# Designing a nanobody against a Sphingomonas DUF6894 domain-containing protein

Target sequence: MIQIVDRQEQLLYEPAMPIFHIHIINQHSDCPDPEGHDLIDLEVARRVAIAGVREFLAHEIVKKGMLDLRGRVNIEDDEGVILASFPFDDAINVVGRAAV

Starting nanobody, numbered sequentially like the target: QVQLQESGGGLVQAGGSLRLSCAASGSTDAIKRMGWYRQAPGKLRELVAAISSGGSTEYADSVKGRFTISRDNAKNTVYLQMNSLKAEDTAVYYCNAELLFGLLRFNYWGQGTQVTVSS

Computed backbone of the complex, before any changes:
């Protein structure tokens, strides 16, 4: 009886799905993510961030004809520790631009 | 991207009224929600009022019945009508615009406008 209760209490103490705060930093403003996202791990958080950056960049191309790569993503845990950080450039591949 | 410009803050006596305005420019078609947050010295930034693109509104309990958020879609401008102002409403008021791209929330903030309510 007590061992069964201890087992249920142990299951209640298992870690919940991690929360990742995906902050956007660009030339014009910081876009903090105070609520965060319940995601299974950091690799999923990176994929979510990349997908969102791609959708943002695509929207700006459609609306303004502009690809503005001046920005970055910081992925943090609930303690504010930066787990990953990458520029918008990492979300896309640019092919066929002229040499500088 | 979205740029936000607040206006209408100032000094007012308790019981008075102010109307804040926030004009959005840039990628305004992508805005899902706009609102007002406030931050008093030594306190966390808190939601005051928000309005979705569909017109749904949300208010902090402390301002219900006194504050009204509204939106002019043609001007991409939100307004906060603040009536029956109290000393505890003194804060910097920030306009916020939330855009969604995939699962990411792109939150844009204005520079803030000071509201001071004197006794």
């Amino acid at each position: 009886m007590i061992q069964i209760v201890d087992r249920q209490e142990q299951l209640l103490y298992e870690p919940a799905m991690p929360i990742f705060h995906i902050h956007i930093i660009n030339q014009h403003s910081d876009c903090p993510d105070p609520e965060g996202h319940d995601l299974i791990d950091l690799e999923v958080a990176r994929r979510v961030a990349i997908a969102g950056v791609r959708e943002f960049l695509a929207h700006e191309i459609v609306k303004k004809g502009m690809l503005d790569l001046r920005g970055r993503v910081n992925i943090e845990d609930d303690e504010g520790v930066i787990l990953a950080s990458f520029p918008f450039d990492d979300a896309i591949n640019v092919v066929g631009r002229a040499a500088v | 991207q979205v740029q936000l410009q607040e206006s209408g803050g100032g000094l007012v006596q308790a019981g008075g009224s102010l109307r804040l305005s926030c004009a959005a420019s840039g990628s305004t078609d992508a805005i899902k929600r706009m609102g007002w947050y406030r931050q008093a010295p030594g306190k966390l930034r808190e939601l005051v009022a928000a309005i979705s693109s569909g017109g749904s509104t949300e208010y902090a309990d402390s301002v219900k019945g006194r504050f009204t958020i509204s939106r002019d879609n043609a001007k991409n401008t939100v307004y906060l009508q603040m009536n029956s102002l109290k000393a505890e409403d003194t804060a910097v008021y920030y306009c916020n615009a939330e855009l969604l791209f995939g699962l990411l929330r792109f939150n844009y903030w204005g520079q803030g406008t000071q509201v001071t309510v004197s006794s």

The structures and outcomes described here are a model's predictions, and none comes from a laboratory measurement.

## CDR1 and the middle of CDR3

What happens with S27K/L104Y, in the binder's CDR1 and CDR3?

Prediction: The variant is far less likely to bind than its parent, the starting design. In the parent, S27 hydrogen-bonds to target E60, while L104 nestles against target I22, A49 and G52. The variant has no reliable pose. Tyrosine may be too bulky for that nonpolar site, though either swap could be responsible.

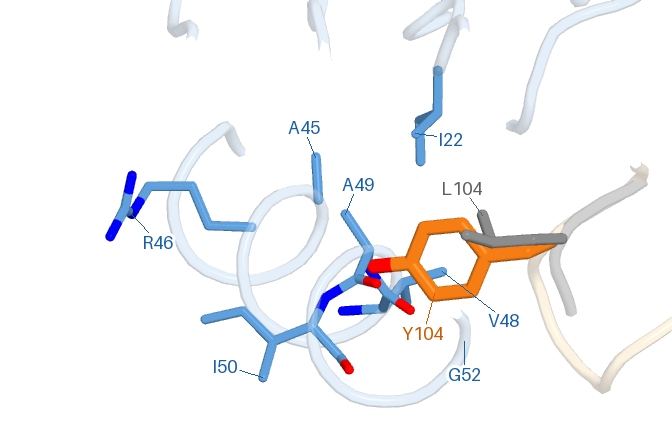
L104Y laid onto the parent's pose near target I22, A49 and G52, with the old side chain gray, the new one orange and target residues blue. Throughout, dashed lines are the polar contacts of just the one model drawn; a bond that most other predictions lack is treated as absent in the text.

How does D29Q/L104H fare in the same loops?

Prediction: This pair is expected to hurt badly, and the model cannot place the binder with confidence. Glutamine lacks the charge that lets binder D29 form a salt bridge with target K63, beside its hydrogen bond to H59. Histidine brings a polar ring to leucine's greasy site. Either could be costly.

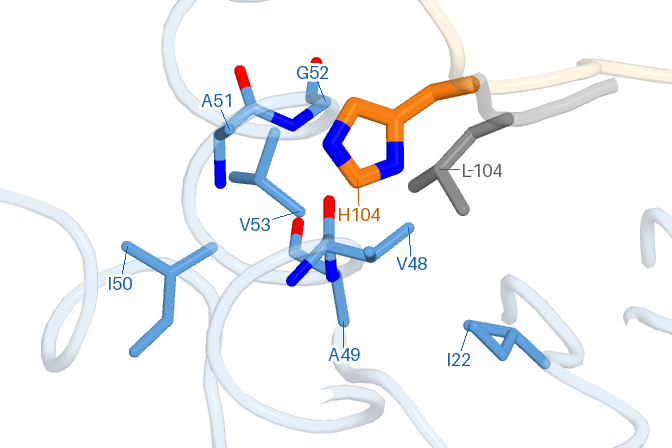
L104H laid onto the parent's pose, near target I22, A49 and G52.

What does F101S do in CDR3?

Prediction: The swap is strongly deleterious in the model. Binder F101 lies against E55, F56 and H59 on the target's helix, and with serine no dependable pose emerges. A small polar side chain presumably cannot replace the ring's broad contact.

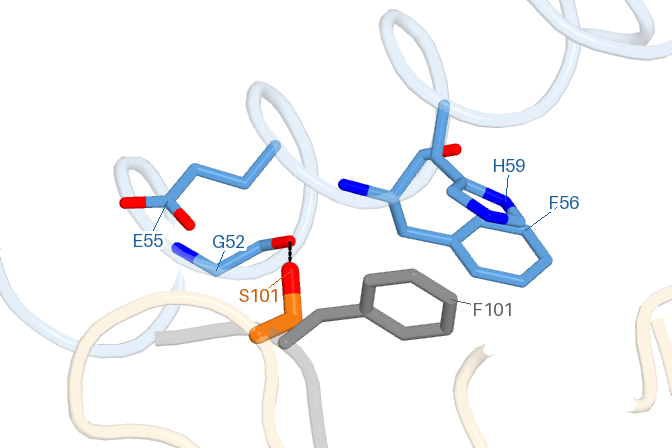
F101S with target G52, E55, F56 and H59.

And F106R, further along CDR3?

Prediction: Binding becomes much less likely, by the model, which finds no convincing pose. Binder F106 rests among target I24, C31 and F56, where the strands meet the helix. Arginine would probably bury a charge there without a partner.

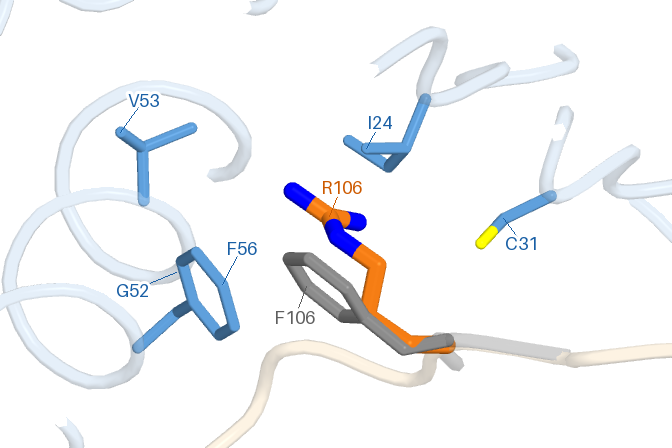
F106R laid onto the parent's pose, near target I24, C31 and F56.

## The edges of the interface

What follows from S27G in CDR1?

Prediction: It is predicted to be neutral, so the parent stays. The hydrogen bond to target E60 disappears, and glycine only grazes H59 and K63. Elsewhere, binder L104 gains contact with target I24 and V53, while binder Q1 loses its bond to target N26. The serine hydroxyl appears dispensable.

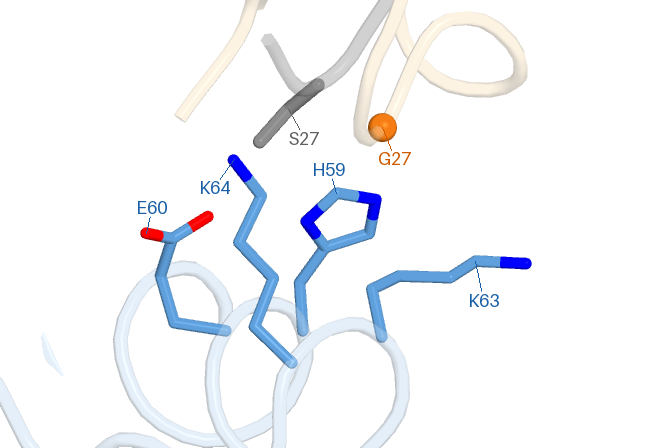
S27G with target H59, E60, K63 and K64.

How about N107G, late in CDR3?

Prediction: The model expects little difference, and the swap is not kept. Binder N107 hydrogen-bonds to the backbone of target P32, whereas glycine uses its own backbone to reach target S29. The asparagine side chain seems to contribute little.

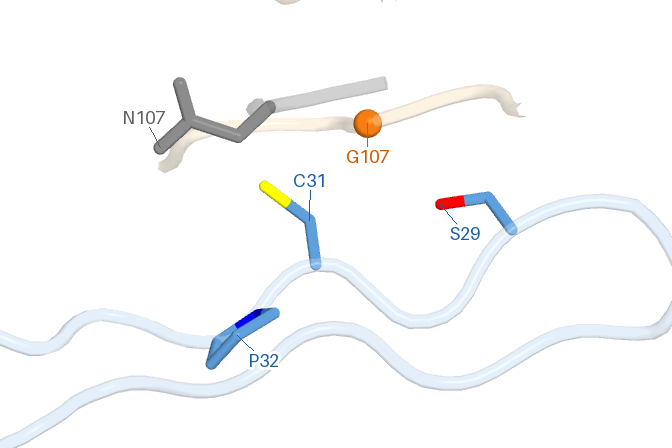
N107G with target S29, C31 and P32.

What comes of G26S/L104Y/R105P, across CDR1 and CDR3?

Prediction: Together they are expected to do severe harm, leaving the pose uncertain. Binder G26 only brushes target K64, but R105 forms salt bridges with target D33 and E35 and bonds to the G36 backbone. Proline can do none of this and restricts the loop's shape. Tyrosine also replaces L104 again, so the blame cannot be divided.

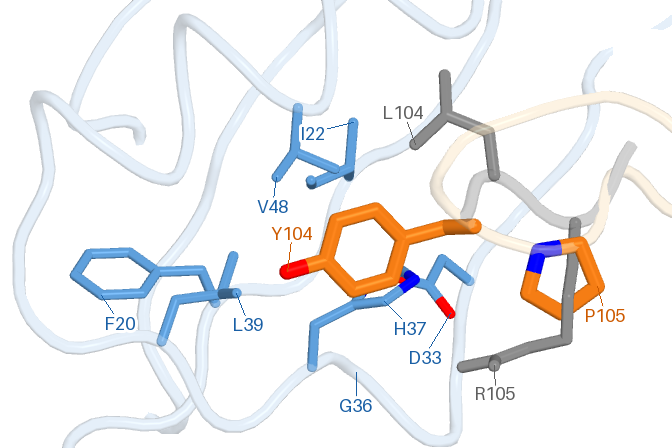
L104Y and R105P laid onto the parent's pose, near target I22, D33, G36 and H37.

Where does A30G/R33E/L100E, also in CDR1 and CDR3, leave the design?

Prediction: The variant is less likely to bind. Glycine gives up binder A30's contact with target H59, and binder Y108 loses touch with target C31. Positions 33 and 100 make no lasting contact before or after, although added negative charge may suit this acidic target poorly.

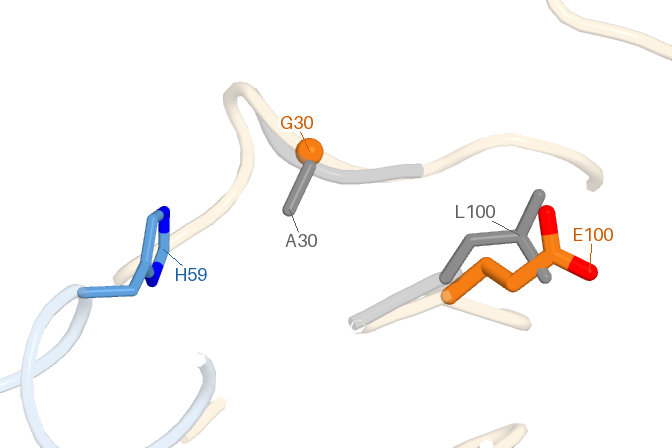
A30G and L100E, shown with target H59.

## CDR3 along the helix and strands

What is the effect of F106M in CDR3?

Prediction: The swap is predicted to be beneficial, and this variant becomes the parent. Methionine keeps contact with target I24 and F56 but lets go of C31. Binder Y37, in the framework, gains a hydrogen bond to target E35, F101 reaches target G52, and the R105 backbone bonds to target H37. A flexible, still nonpolar side chain may let the loop settle more comfortably.

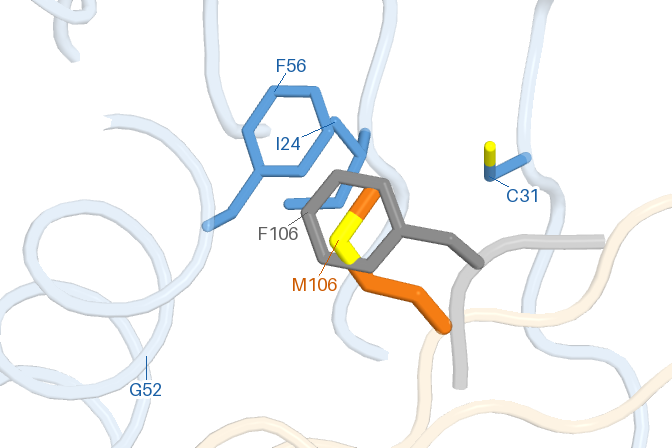
F106M with target I24, C31, G52 and F56.

Does L99M, early in CDR3, change anything?

Prediction: It is expected neither to help nor to hurt, and L99 stays. Neither side chain touches the target consistently, which fits the lack of effect.

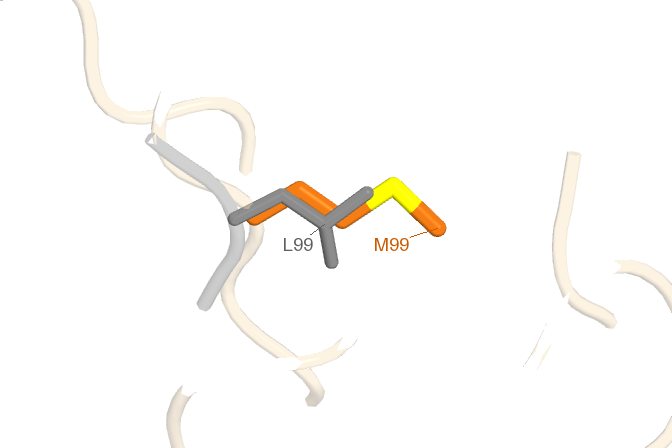
L99M, with no target residue close enough to be drawn.

How does the model view R33E/G102A/M106F, in CDR1 and CDR3?

Prediction: The combination is deleterious. Binder A102 keeps glycine's backbone bond to target E55 and adds contact with A51, F106 regains target C31, and position 33 still has no steady partner. However, binder Y37 loses its bond to target E35, and R105 trades its hold on target H37 for a salt bridge with D33. Undoing the methionine swap plausibly explains some of the decline.

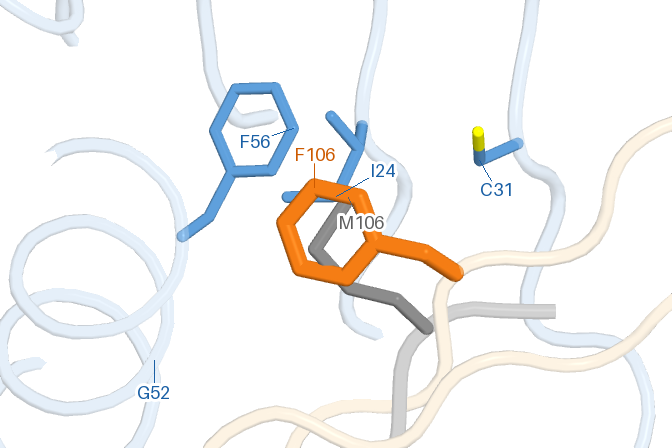
M106F with target I24, C31, G52 and F56.

What about D29T/F101K/N107Q, in the same two loops?

Prediction: The variant is far less likely to bind and lacks a trustworthy pose. Threonine cannot keep binder D29's salt bridge to target K63, and lysine replaces the F101 ring that covers the helix. Binder N107 only skims target residues 30 to 33 in this parent. Losing the ring is a likely contributor, given F101S.

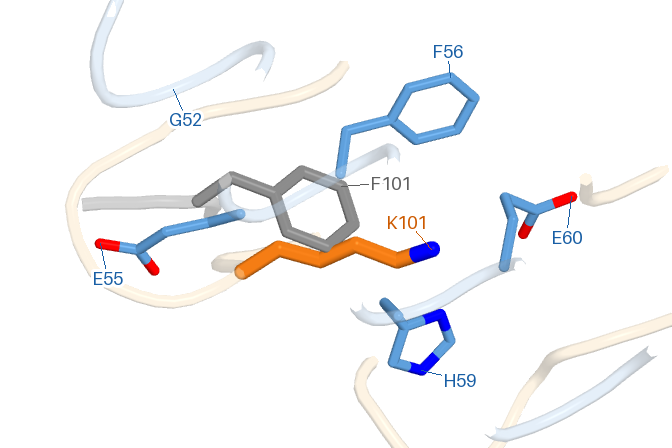
F101K laid onto the parent's pose, near target G52, E55, F56 and H59.

## The target's acidic loop and its surroundings

What does N107Y/Y108F do at the end of CDR3?

Prediction: The pair is expected to help, and both swaps pass into the parent. Where asparagine made only glancing contact, binder Y107 lies along target D33, P34 and E35. F108 touches target C31 as tyrosine did, while binder Y37 gains contact with target P34, and M106 with C31. The broad ring at 107 is an appealing explanation, but neither swap is tested alone.

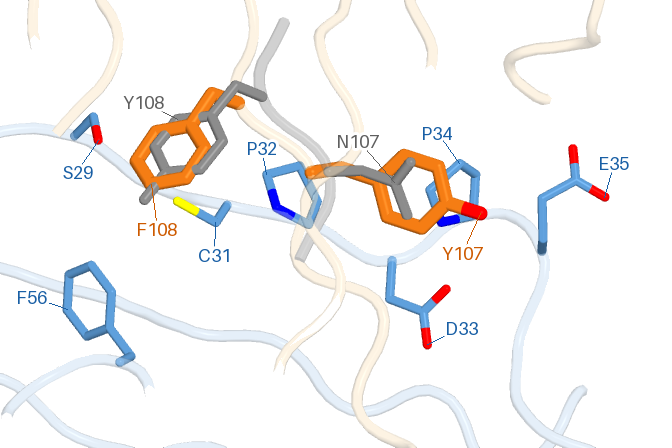
N107Y and Y108F with target C31, P32, D33, P34 and E35.

How does S27A/S52T/L99M, spread over all three CDRs, compare?

Prediction: The outcome is neutral, and the parent is retained. Binder position 27 stays at the fringe of the target's helix, near H59, with either side chain. Positions 52 and 99 make no stable contact, so these mild swaps have little to disturb.

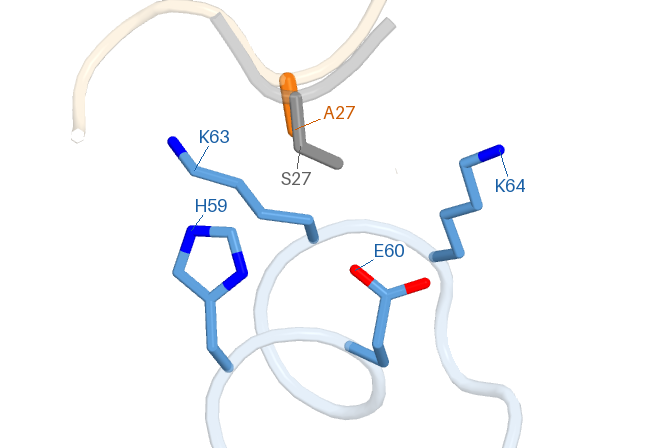
S27A with target H59, E60, K63 and K64.

What happens with L104F in CDR3?

Prediction: This swap is predicted to be highly deleterious. Phenylalanine keeps leucine's contacts with target I22 and G52 and adds I24, while binder M106 loses target C31. Those contacts alone do not explain so large a drop. The rigid ring may crowd a site better shaped for leucine.

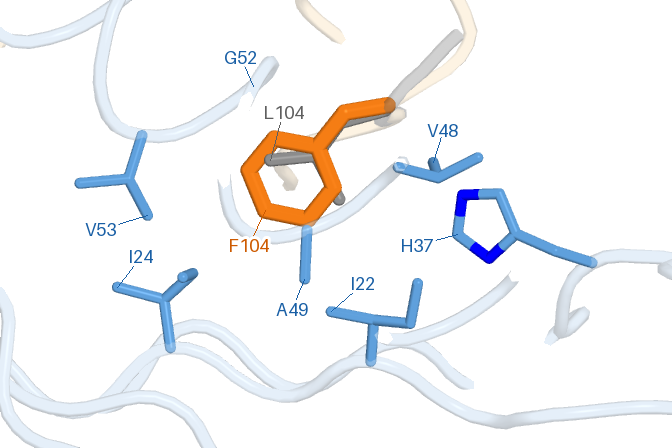
L104F with target I22, I24 and G52.

What is the result of S27A/K32R/E98R, in CDR1 and at the base of CDR3?

Prediction: The variant is more likely to bind, by the model, and becomes the parent. Binder E98 had no steady contact, but R98 forms a salt bridge with target E35. Binder R33 and Y107 also gain a salt bridge and a hydrogen bond, respectively, to E35, while A30 loses target H59. A27 remains peripheral and R32 finds no lasting partner. Reversing the charge near E35 is the likeliest cause, though it is not isolated.

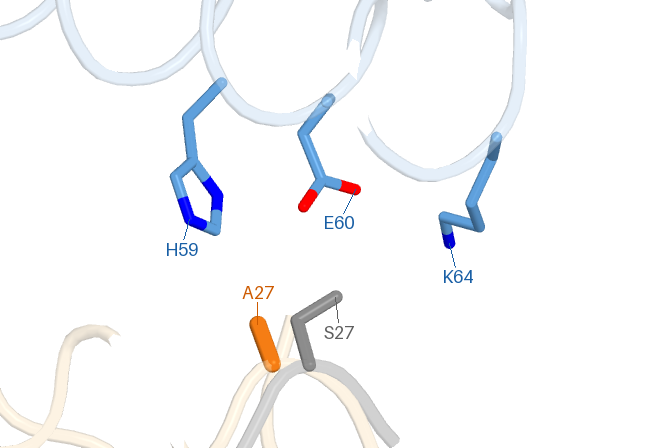
S27A with target H59, E60 and K64.

## CDR3 from base to tip

How does R98G/G102F/F108L fare?

Prediction: These swaps are expected to hurt greatly, and no pose is well supported. Glycine removes binder R98's salt bridge to target E35. Phenylalanine adds bulk where the G102 backbone bonds to target E55, and leucine replaces the ring against target C31. Any of them could matter.

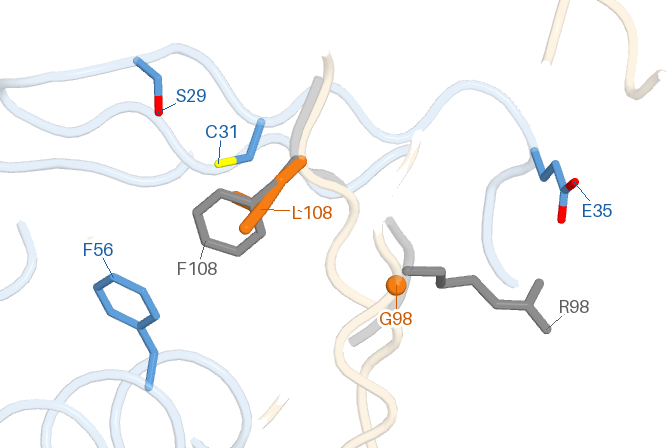
F108L and R98G with target S29, C31, E35 and F56.

What follows from A27N/F101A/R105H, in CDR1 and CDR3?

Prediction: The model finds binding much less likely. Binder N27 gains a hydrogen bond to target E60 and touches K63, but A101 retains only target G52, giving up E55, F56 and H59. H105 holds target H37 yet loses the bond to the G36 backbone. Binder D29 and M106 also lose target H59 and C31, respectively. The new contacts at the edge apparently cannot offset the losses.

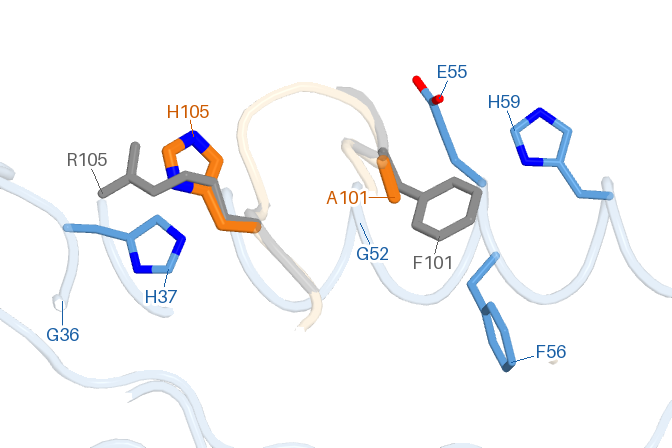
F101A and R105H with target G36, H37, G52, E55, F56 and H59.

And L104G/R105Q/M106Y, side by side in CDR3?

Prediction: The set is strongly deleterious, with no credible pose. Glycine vacates the space beside target I22 and G52. Glutamine replaces the arginine engaging target G36 and H37, and tyrosine brings a hydroxyl toward target I24, C31 and F56. Their separate effects are unknown.

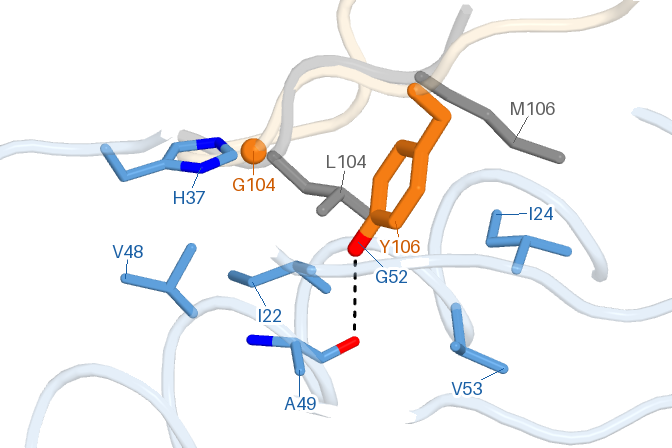
M106Y and L104G with target I22, I24, A49, G52 and V53.

## What this target wants

The best design carries S27A/K32R/E98R/F106M/N107Y/Y108F. It has a confidently modelled interface and is predicted to be far more likely to bind than the starting nanobody.

Its sequence: QVQLQESGGGLVQAGGSLRLSCAASGATDAIRRMGWYRQAPGKLRELVAAISSGGSTEYADSVKGRFTISRDNAKNTVYLQMNSLKAEDTAVYYCNARLLFGLLRMYFWGQGTQVTVSS

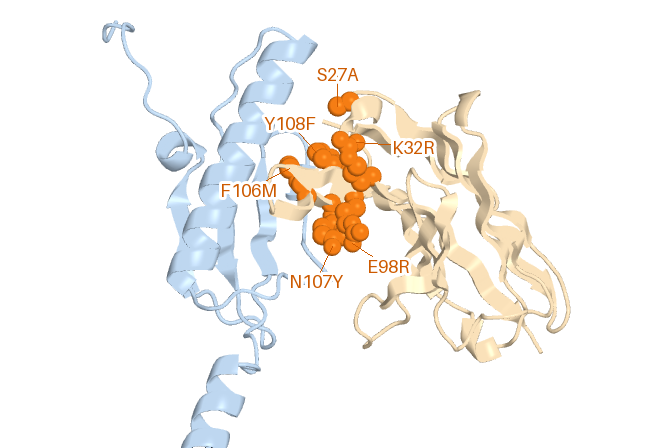
The final complex, with the target pale blue, the binder pale orange and side chains that differ from the start as orange spheres.

The predictions favor a nonpolar CDR3 center fitted between the target's helix and strands. They prefer phenylalanine at binder position 101 against target F56 and H59, leucine at 104 beside target I22 and G52, and methionine over phenylalanine at 106, against target I24 and F56. Single swaps support each choice.

Around the target's acidic loop, they favor positive and aromatic side chains: binder R33 and R98 paired with target E35, Y107 along target P34, R105 beside target H37, and F108 against target C31. Binder D29 complements target K63, and G102 approaches target E55 through its backbone. This evidence is less direct, since these positions change only in combinations. Binder positions 27, 52 and 99 tolerate the mild swaps tried.

The model argues against small or charged residues at binder position 101, rings at 104, arginine at 106 and, more tentatively, extra negative charge near the target's acidic loop.